Substitutions in a minibinder directed at an archaeal glutaredoxin family protein

The target, a glutaredoxin family protein from Archaea or possibly one domain of it, has the sequence: MAIKSDPKGKSSSGKKPAGSKVKVYSTESCPWCHKAKEFLAELNVPYQEIDVSRDENGRNEMIEKSGQLGVPVLDVNGTIIVGFDQEAIENALHKKTPSELHQAA

The starting design is a minibinder of 63 residues: SYYFIILLINGDDDKAIEYLFYQAKREYKNGESGQSPPSDDELRIMVKSYVKYLKKKLKKLLQ

Structure prediction before any mutation:
């Protein structure tokens, strides 16, 4: 496989913080990581991607936060989710405040 | 296992890395938990960092 350069630079991924702060710890070869990122993109949730095979500090963060080696790991507003668990991600993203619950009626 | 803990205590990092590398390959091969097996090169990098993490935790427990 040819080595791909990353021309995008280090930081820009069209993010609009819609009240969520999301990190995705991933590797390039990780199919479940791609599924997690696709899911967040479909929801229009911005996220910071951290490639733990290249970023030693990010790798250490993931291990400290999750206590294990596997990817993906998501940090959704401080909630650590190991693996692509769609229900857990939605719950962490959509925890309702009391004001949001009042809109039901 | 006792063997792995002894490797960590004695600072035998090469053997600890080897032990964890093969253990992780067994654990991640199916990906049923929504996790993907890393490549061998990626896994060795990850395991080296994980050994450092485990040694740090062990040191903290012994304080």
């Amino acid at each position: 496989m040819a080595i791909k350069s990353d021309p995008k630079g280090k930081s820009s991924s069209g993010k609009k913080p819609a009240g969520s702060k999301v990190k995705v710890y991933s590797t390039e070869s990780c199919p479940w990581c791609h599924k997690a990122k696709e899911f967040l993109a479909e929801l229009n949730v911005p996220y910071q991607e951290i490639d733990v095979s290249r970023d030693e500090n990010g790798r250490n963060e993931m291990i400290e936060k999750s206590g294990q080696l596997g990817v993906p790991v998501l940090d959704v507003n401080g909630t650590i989710i190991v693996g692509f668990d769609q229900e857990a991600i939605e719950n962490a993203l959509h925890k309702k405040t009391p004001s949001e619950l009042h809109q039901a009626a | 296992s006792y063997y792995f803990i002894i490797l960590l205590i004695n600072g035998d990092d090469d053997k600890a890395i080897e032990y964890l590398f093969y253990q992780a390959k067994r654990e991640y091969k199916n990906g049923e938990s929504g996790q993907s097996p890393p490549s061998d090169d990626e896994l060795r990098i990850m395991v080296k960092s994980y050994v450092k993490y485990l040694k740090k935790k062990l040191k903290k427990l012994l304080q």

The site on the target includes T27, S29 and the C30-P31-W32-C33 motif, with V82 to F84 nearby. A loop from G67 to P72 offers both backbone groups and the hydrophobic side chains of L69 and V71, while V52 and S53 lead into a helix bearing E56, R59, I63 and E64. The starting binder meets this surface with its second helix, its third helix and the loop between them. All structures and outcomes described here are computed, and none has been tested by experiment. Each round modifies the baseline, the best design up to that point.

1. The substitution Y28->F, in the binder's second helix, scores level with the baseline and is not kept. Tyrosine lies against target L69 and G70 and hydrogen bonds to the G70 backbone. Phenylalanine lacks the hydroxyl and retains only the packing against G70, which suggests that this hydrogen bond contributes little.

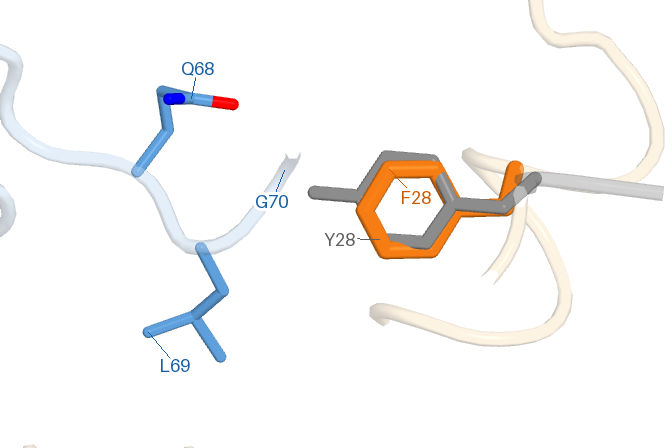
Y28->F beside target Q68, L69 and G70, with the old side chain in gray, the new one in orange and target residues in blue. These views use one predicted model apiece and draw its polar contacts as dashes; the discussion ignores those that don't recur across predictions.

2. S36->R, in the connecting loop, is predicted to be harmless, and the baseline stands. Serine touches target C30, hydrogen bonds to the W32 backbone and pairs its own backbone with that of V71. Arginine finds no lasting partner, and binder Y28 also loses its contacts. These losses leave the unchanged outcome unexplained.

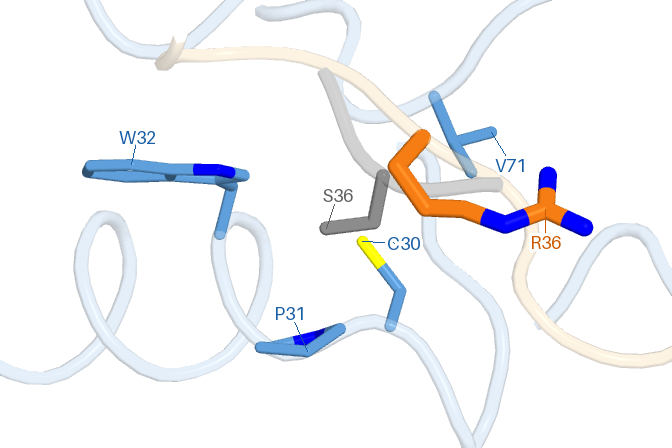
S36->R with target C30, P31, W32 and V71.

3. Together, Y50->D and K52->I in the third helix score below the baseline. Before the change, Y50 covers target I63 and L69, and K52 forms a salt bridge with target E56; afterwards the binder cannot be placed reliably. A carboxylate facing hydrophobic residues and a missing charge pair are both plausible costs, but the round does not separate them.

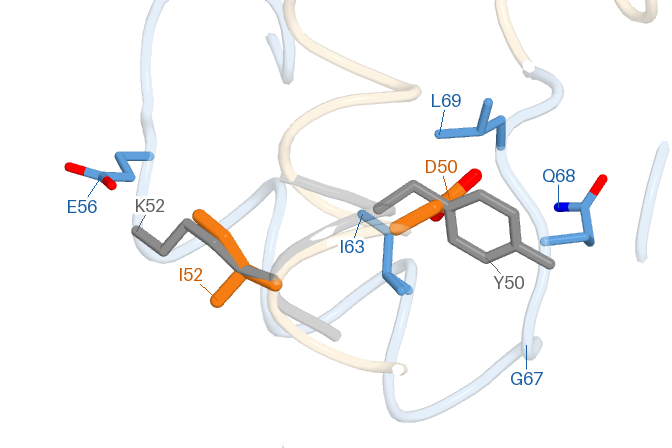
Y50->D and K52->I, with the variant laid onto the earlier design's pose, near target E56, I63, G67, Q68 and L69.

4. Predicted binding is weaker with M46->Q, also in the third helix. Methionine nestles among target V52, R59 and L69, whereas the variant's position on the target is uncertain. Glutamine is of similar length, so the likely difficulty is its polar amide, which is costly to bury without hydrogen-bond partners.

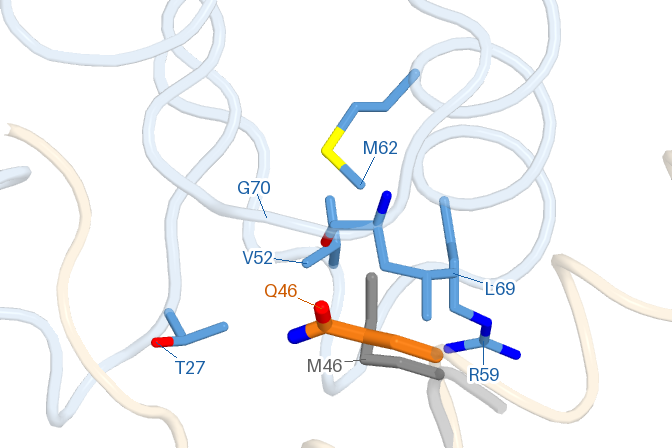
M46->Q among target T27, V52, R59, M62, L69 and G70.

5. The loop substitution P38->L scores far above the baseline and is carried forward. Proline has no persistent contact, while leucine grazes target T27, L69 and V71; binder Y28 meanwhile loses its hydrogen bond to the target's G70 backbone. Such light contacts hardly account for so large a gain. Leucine may cover some hydrophobic surface, and removing the proline ring may let the loop settle more comfortably.

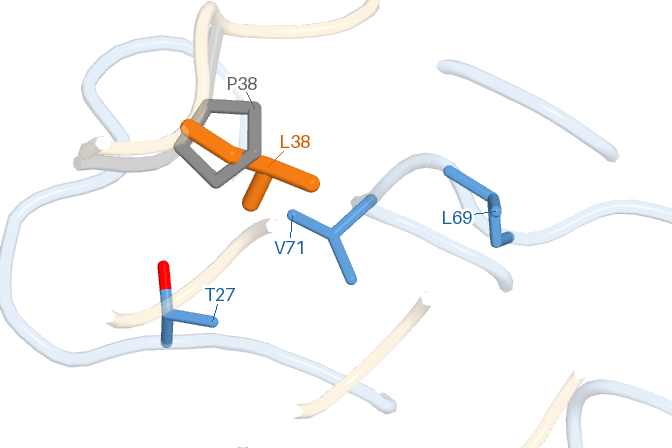
P38->L with target T27, L69 and V71.

6. Y53->F, in the third helix, is predicted to be neutral and is not adopted. Either ring rests against target I63 and E64, so the hydroxyl appears dispensable.

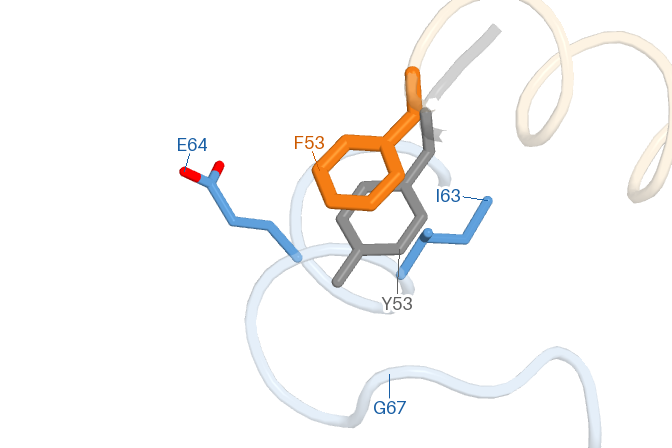
Y53->F beside target I63, E64 and G67.

7. The pair Y28->L and K56->R is predicted to be helpful, and both enter the baseline. Y28, by now hydrogen bonded to target Q68 and lying against L69 and G70, gives way to a leucine that only brushes the latter two. In the third helix, arginine forms a salt bridge with target E64 where lysine had no stable partner, and binder Y50 gains contact with target Q68. The longer reach of arginine is an attractive explanation, although neither substitution is tested alone.

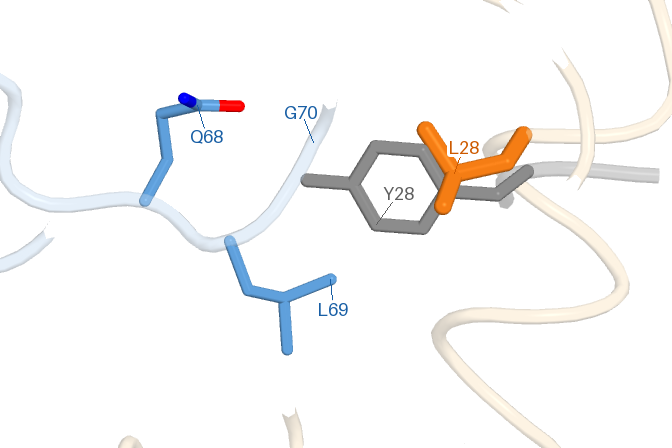
Y28->L near target Q68, L69 and G70.

8. With A24->W in the second helix, predicted binding is about the same, and alanine stays. Alanine just reaches target L69, while tryptophan lies against both Q68 and L69. There seems to be room for a large ring, but little reward for the added contact.

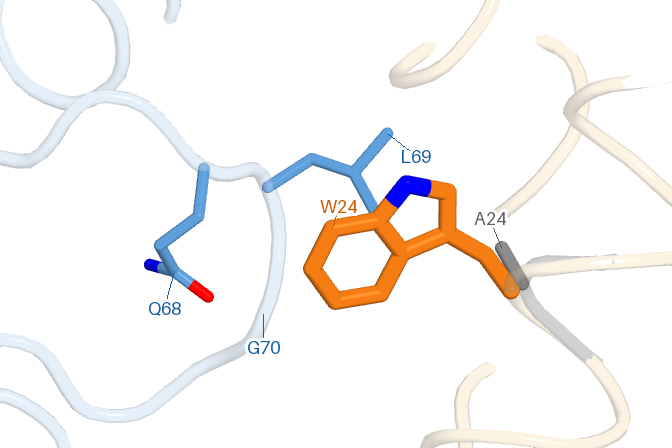
A24->W with target Q68, L69 and G70.

9. Combining Q35->W in the loop with E42->N in the third helix gives a design that scores far below the baseline. Glutamine hydrogen bonds to target Q68 and contacts G70, V71 and V82. Tryptophan still touches Q68, G70 and V82 and adds a backbone hydrogen bond to target W32, but loses the Q68 bond and the V71 contact. E42 rests on target T27, whereas the shorter, uncharged asparagine only skims T27 and S53. Either substitution, or both, could be responsible.

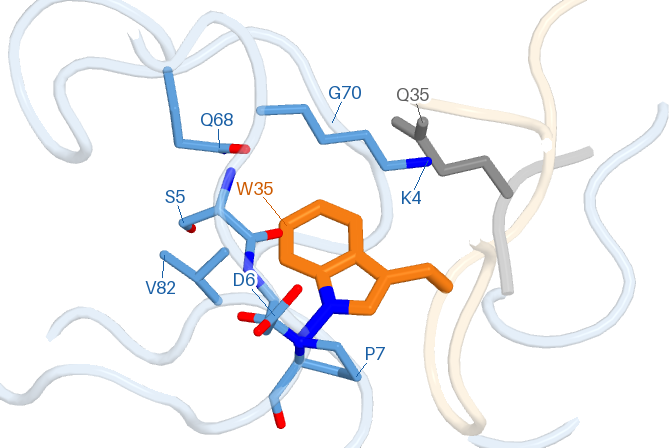
Q35->W with target K4, S5, D6, P7, Q68, G70 and V82.

10. G34->S and R56->M are jointly predicted to be harmful. In the loop, serine preserves glycine's backbone pairing with target F84, adding a further hydrogen bond to that backbone and packing against G83 and F84; the backbone of binder S33 also bonds to target W32. Methionine, however, cannot maintain the salt bridge with target E64. That loss may outweigh the new contacts, or the loop may need glycine's conformational freedom.

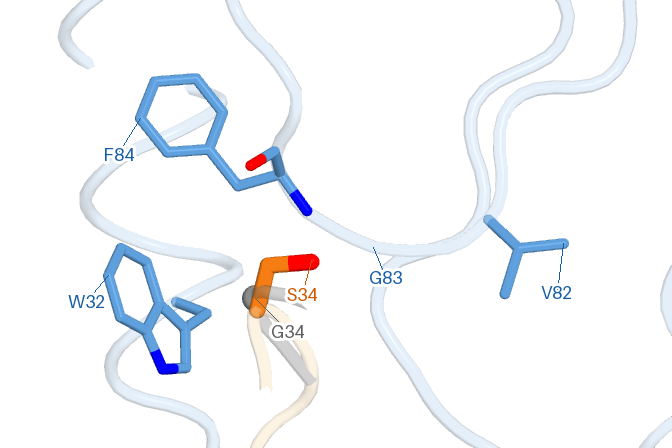
G34->S beside target W32, V82, G83 and F84.

11. Y50->I makes predicted binding much weaker. Tyrosine spans target I63, Q68 and L69 and hydrogen bonds to the G67 backbone, while isoleucine reaches only I63 and L69. Binder Y53 also loses target I63, and binder R56 its salt bridge, although binder L38, E42 and I45 gain contacts with target L69, T27 and S53, respectively. The third helix appears to shift, and hydrophobicity alone seems insufficient at this position.

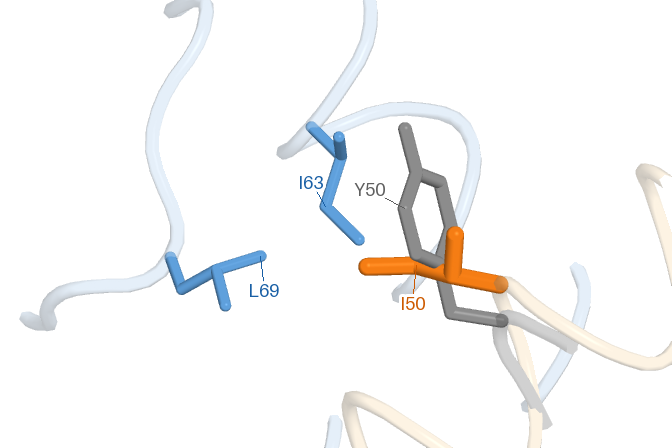
Y50->I near target I63 and L69, with the old binder laid onto the new pose.

12. The loop substitution S39->P scores above the baseline and is retained. Serine has no consistent contact, but proline sits against target S29, and binder E42 gains a hydrogen bond to target T27. The ring offers a small nonpolar surface and, by restricting the backbone, may steady the approach to the third helix.

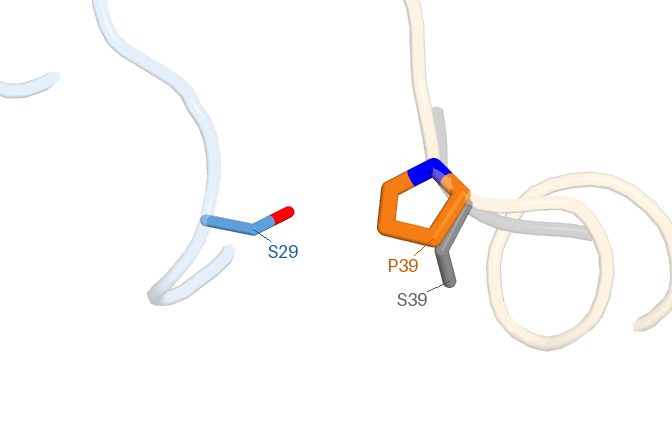
S39->P beside target S29.

13. L38->S is predicted to be harmful. In the current baseline leucine lies against target V71, which the small, polar serine does not engage. Binder A24 loses target L69, while binder Q35 gains a hydrogen bond to the target's G70 backbone. Since serine also lacks proline's constraint, the benefit in round 5 probably owes something to the leucine side chain itself.

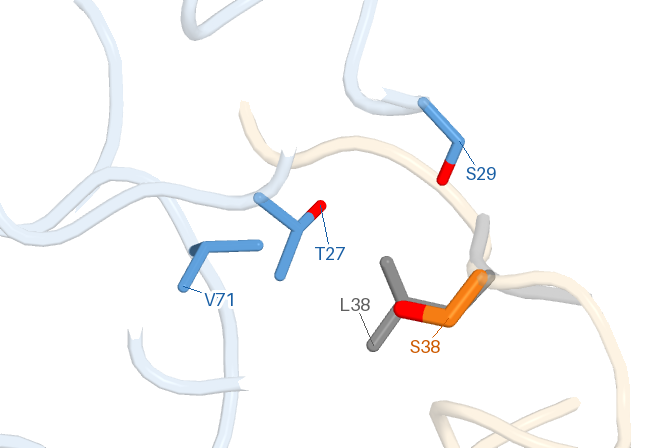
L38->S with target T27, S29 and V71.

14. The variant carrying S33->I in the loop scores below the baseline. Serine lightly touches target V82 and G83, and isoleucine holds no contact. The backbone hydrogen bond from binder G31 to target W32 disappears, as does the contact of binder A24 with target L69. A bulky, beta-branched residue may distort this part of the loop.

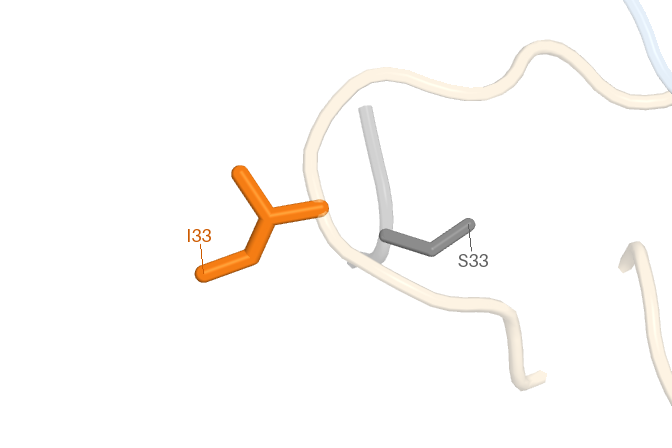
S33->I, with no target residue close enough to be drawn.

15. D12->E leaves predicted binding essentially unchanged, and the baseline is kept. The position lies in an earlier loop of the binder, where neither acidic side chain engages the target.

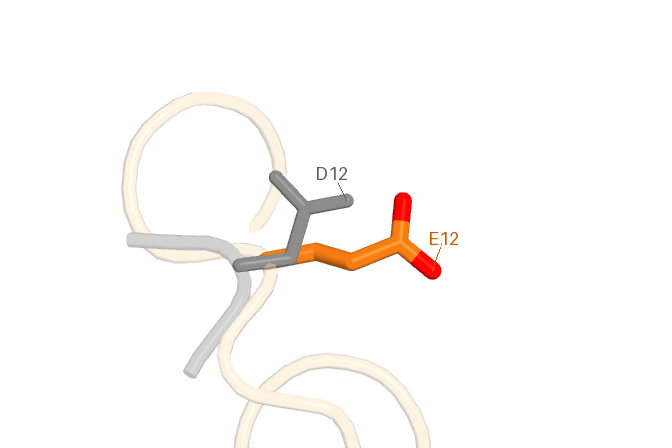
D12->E, with no target residue near enough to appear.

16. Predicted binding weakens with V47->I in the third helix. Both side chains make only glancing contact with target L69, so the local contacts do not explain the result. Binder A24 loses target L69 and binder Q35 gains a hydrogen bond to the target's G70 backbone, which may mean that the extra carbon disturbs the binder's own packing.

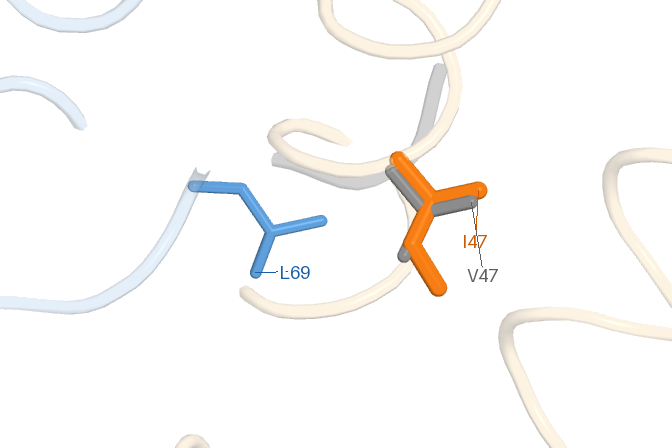
V47->I beside target L69.

The best design is the baseline established in round 12. It carries Y28->L, P38->L, S39->P and K56->R, scores far above the starting design, and has a confidently predicted interface.

Its sequence is: SYYFIILLINGDDDKAIEYLFYQAKRELKNGESGQSPLPDDELRIMVKSYVKYLKRKLKKLLQ

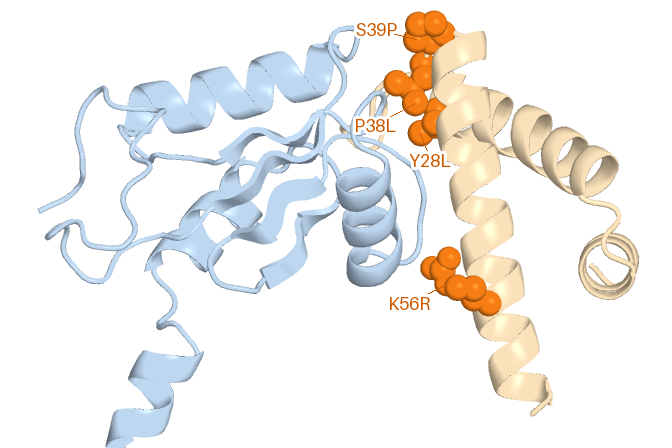
The whole final complex, with the target in pale blue, the binder in pale orange and the side chains that differ from the start as orange spheres.

The predictions favor a binder that lays a loop across target C30, W32, V71 and F84 and a helix across target R59, I63 and L69. In the binder's loop, G34 and S36 pair with the target backbone and Q35 hydrogen bonds to target Q68, although arginine is tolerated at position 36 of the starting design. The clearest preferences are for hydrophobic leucine at 38, next to target V71, and proline at 39, against target S29.

Along the binder's third helix, the favored arrangement has nonpolar methionine at 46 and tyrosine at 50, whose ring and hydroxyl can serve packing and hydrogen bonding together; either tyrosine or phenylalanine suits 53. Binder I45 and S49 meet target R59 but are untested. Glutamate at 42, facing target T27 and S29, and arginine at 56, facing target E64, appear worth keeping, though the evidence for them, as for binder G34 and Q35, comes from paired substitutions. The predictions disfavor serine at 38, glutamine at 46 and isoleucine at 33, 47 or 50, and they show no gain from simply enlarging the side chain at 24.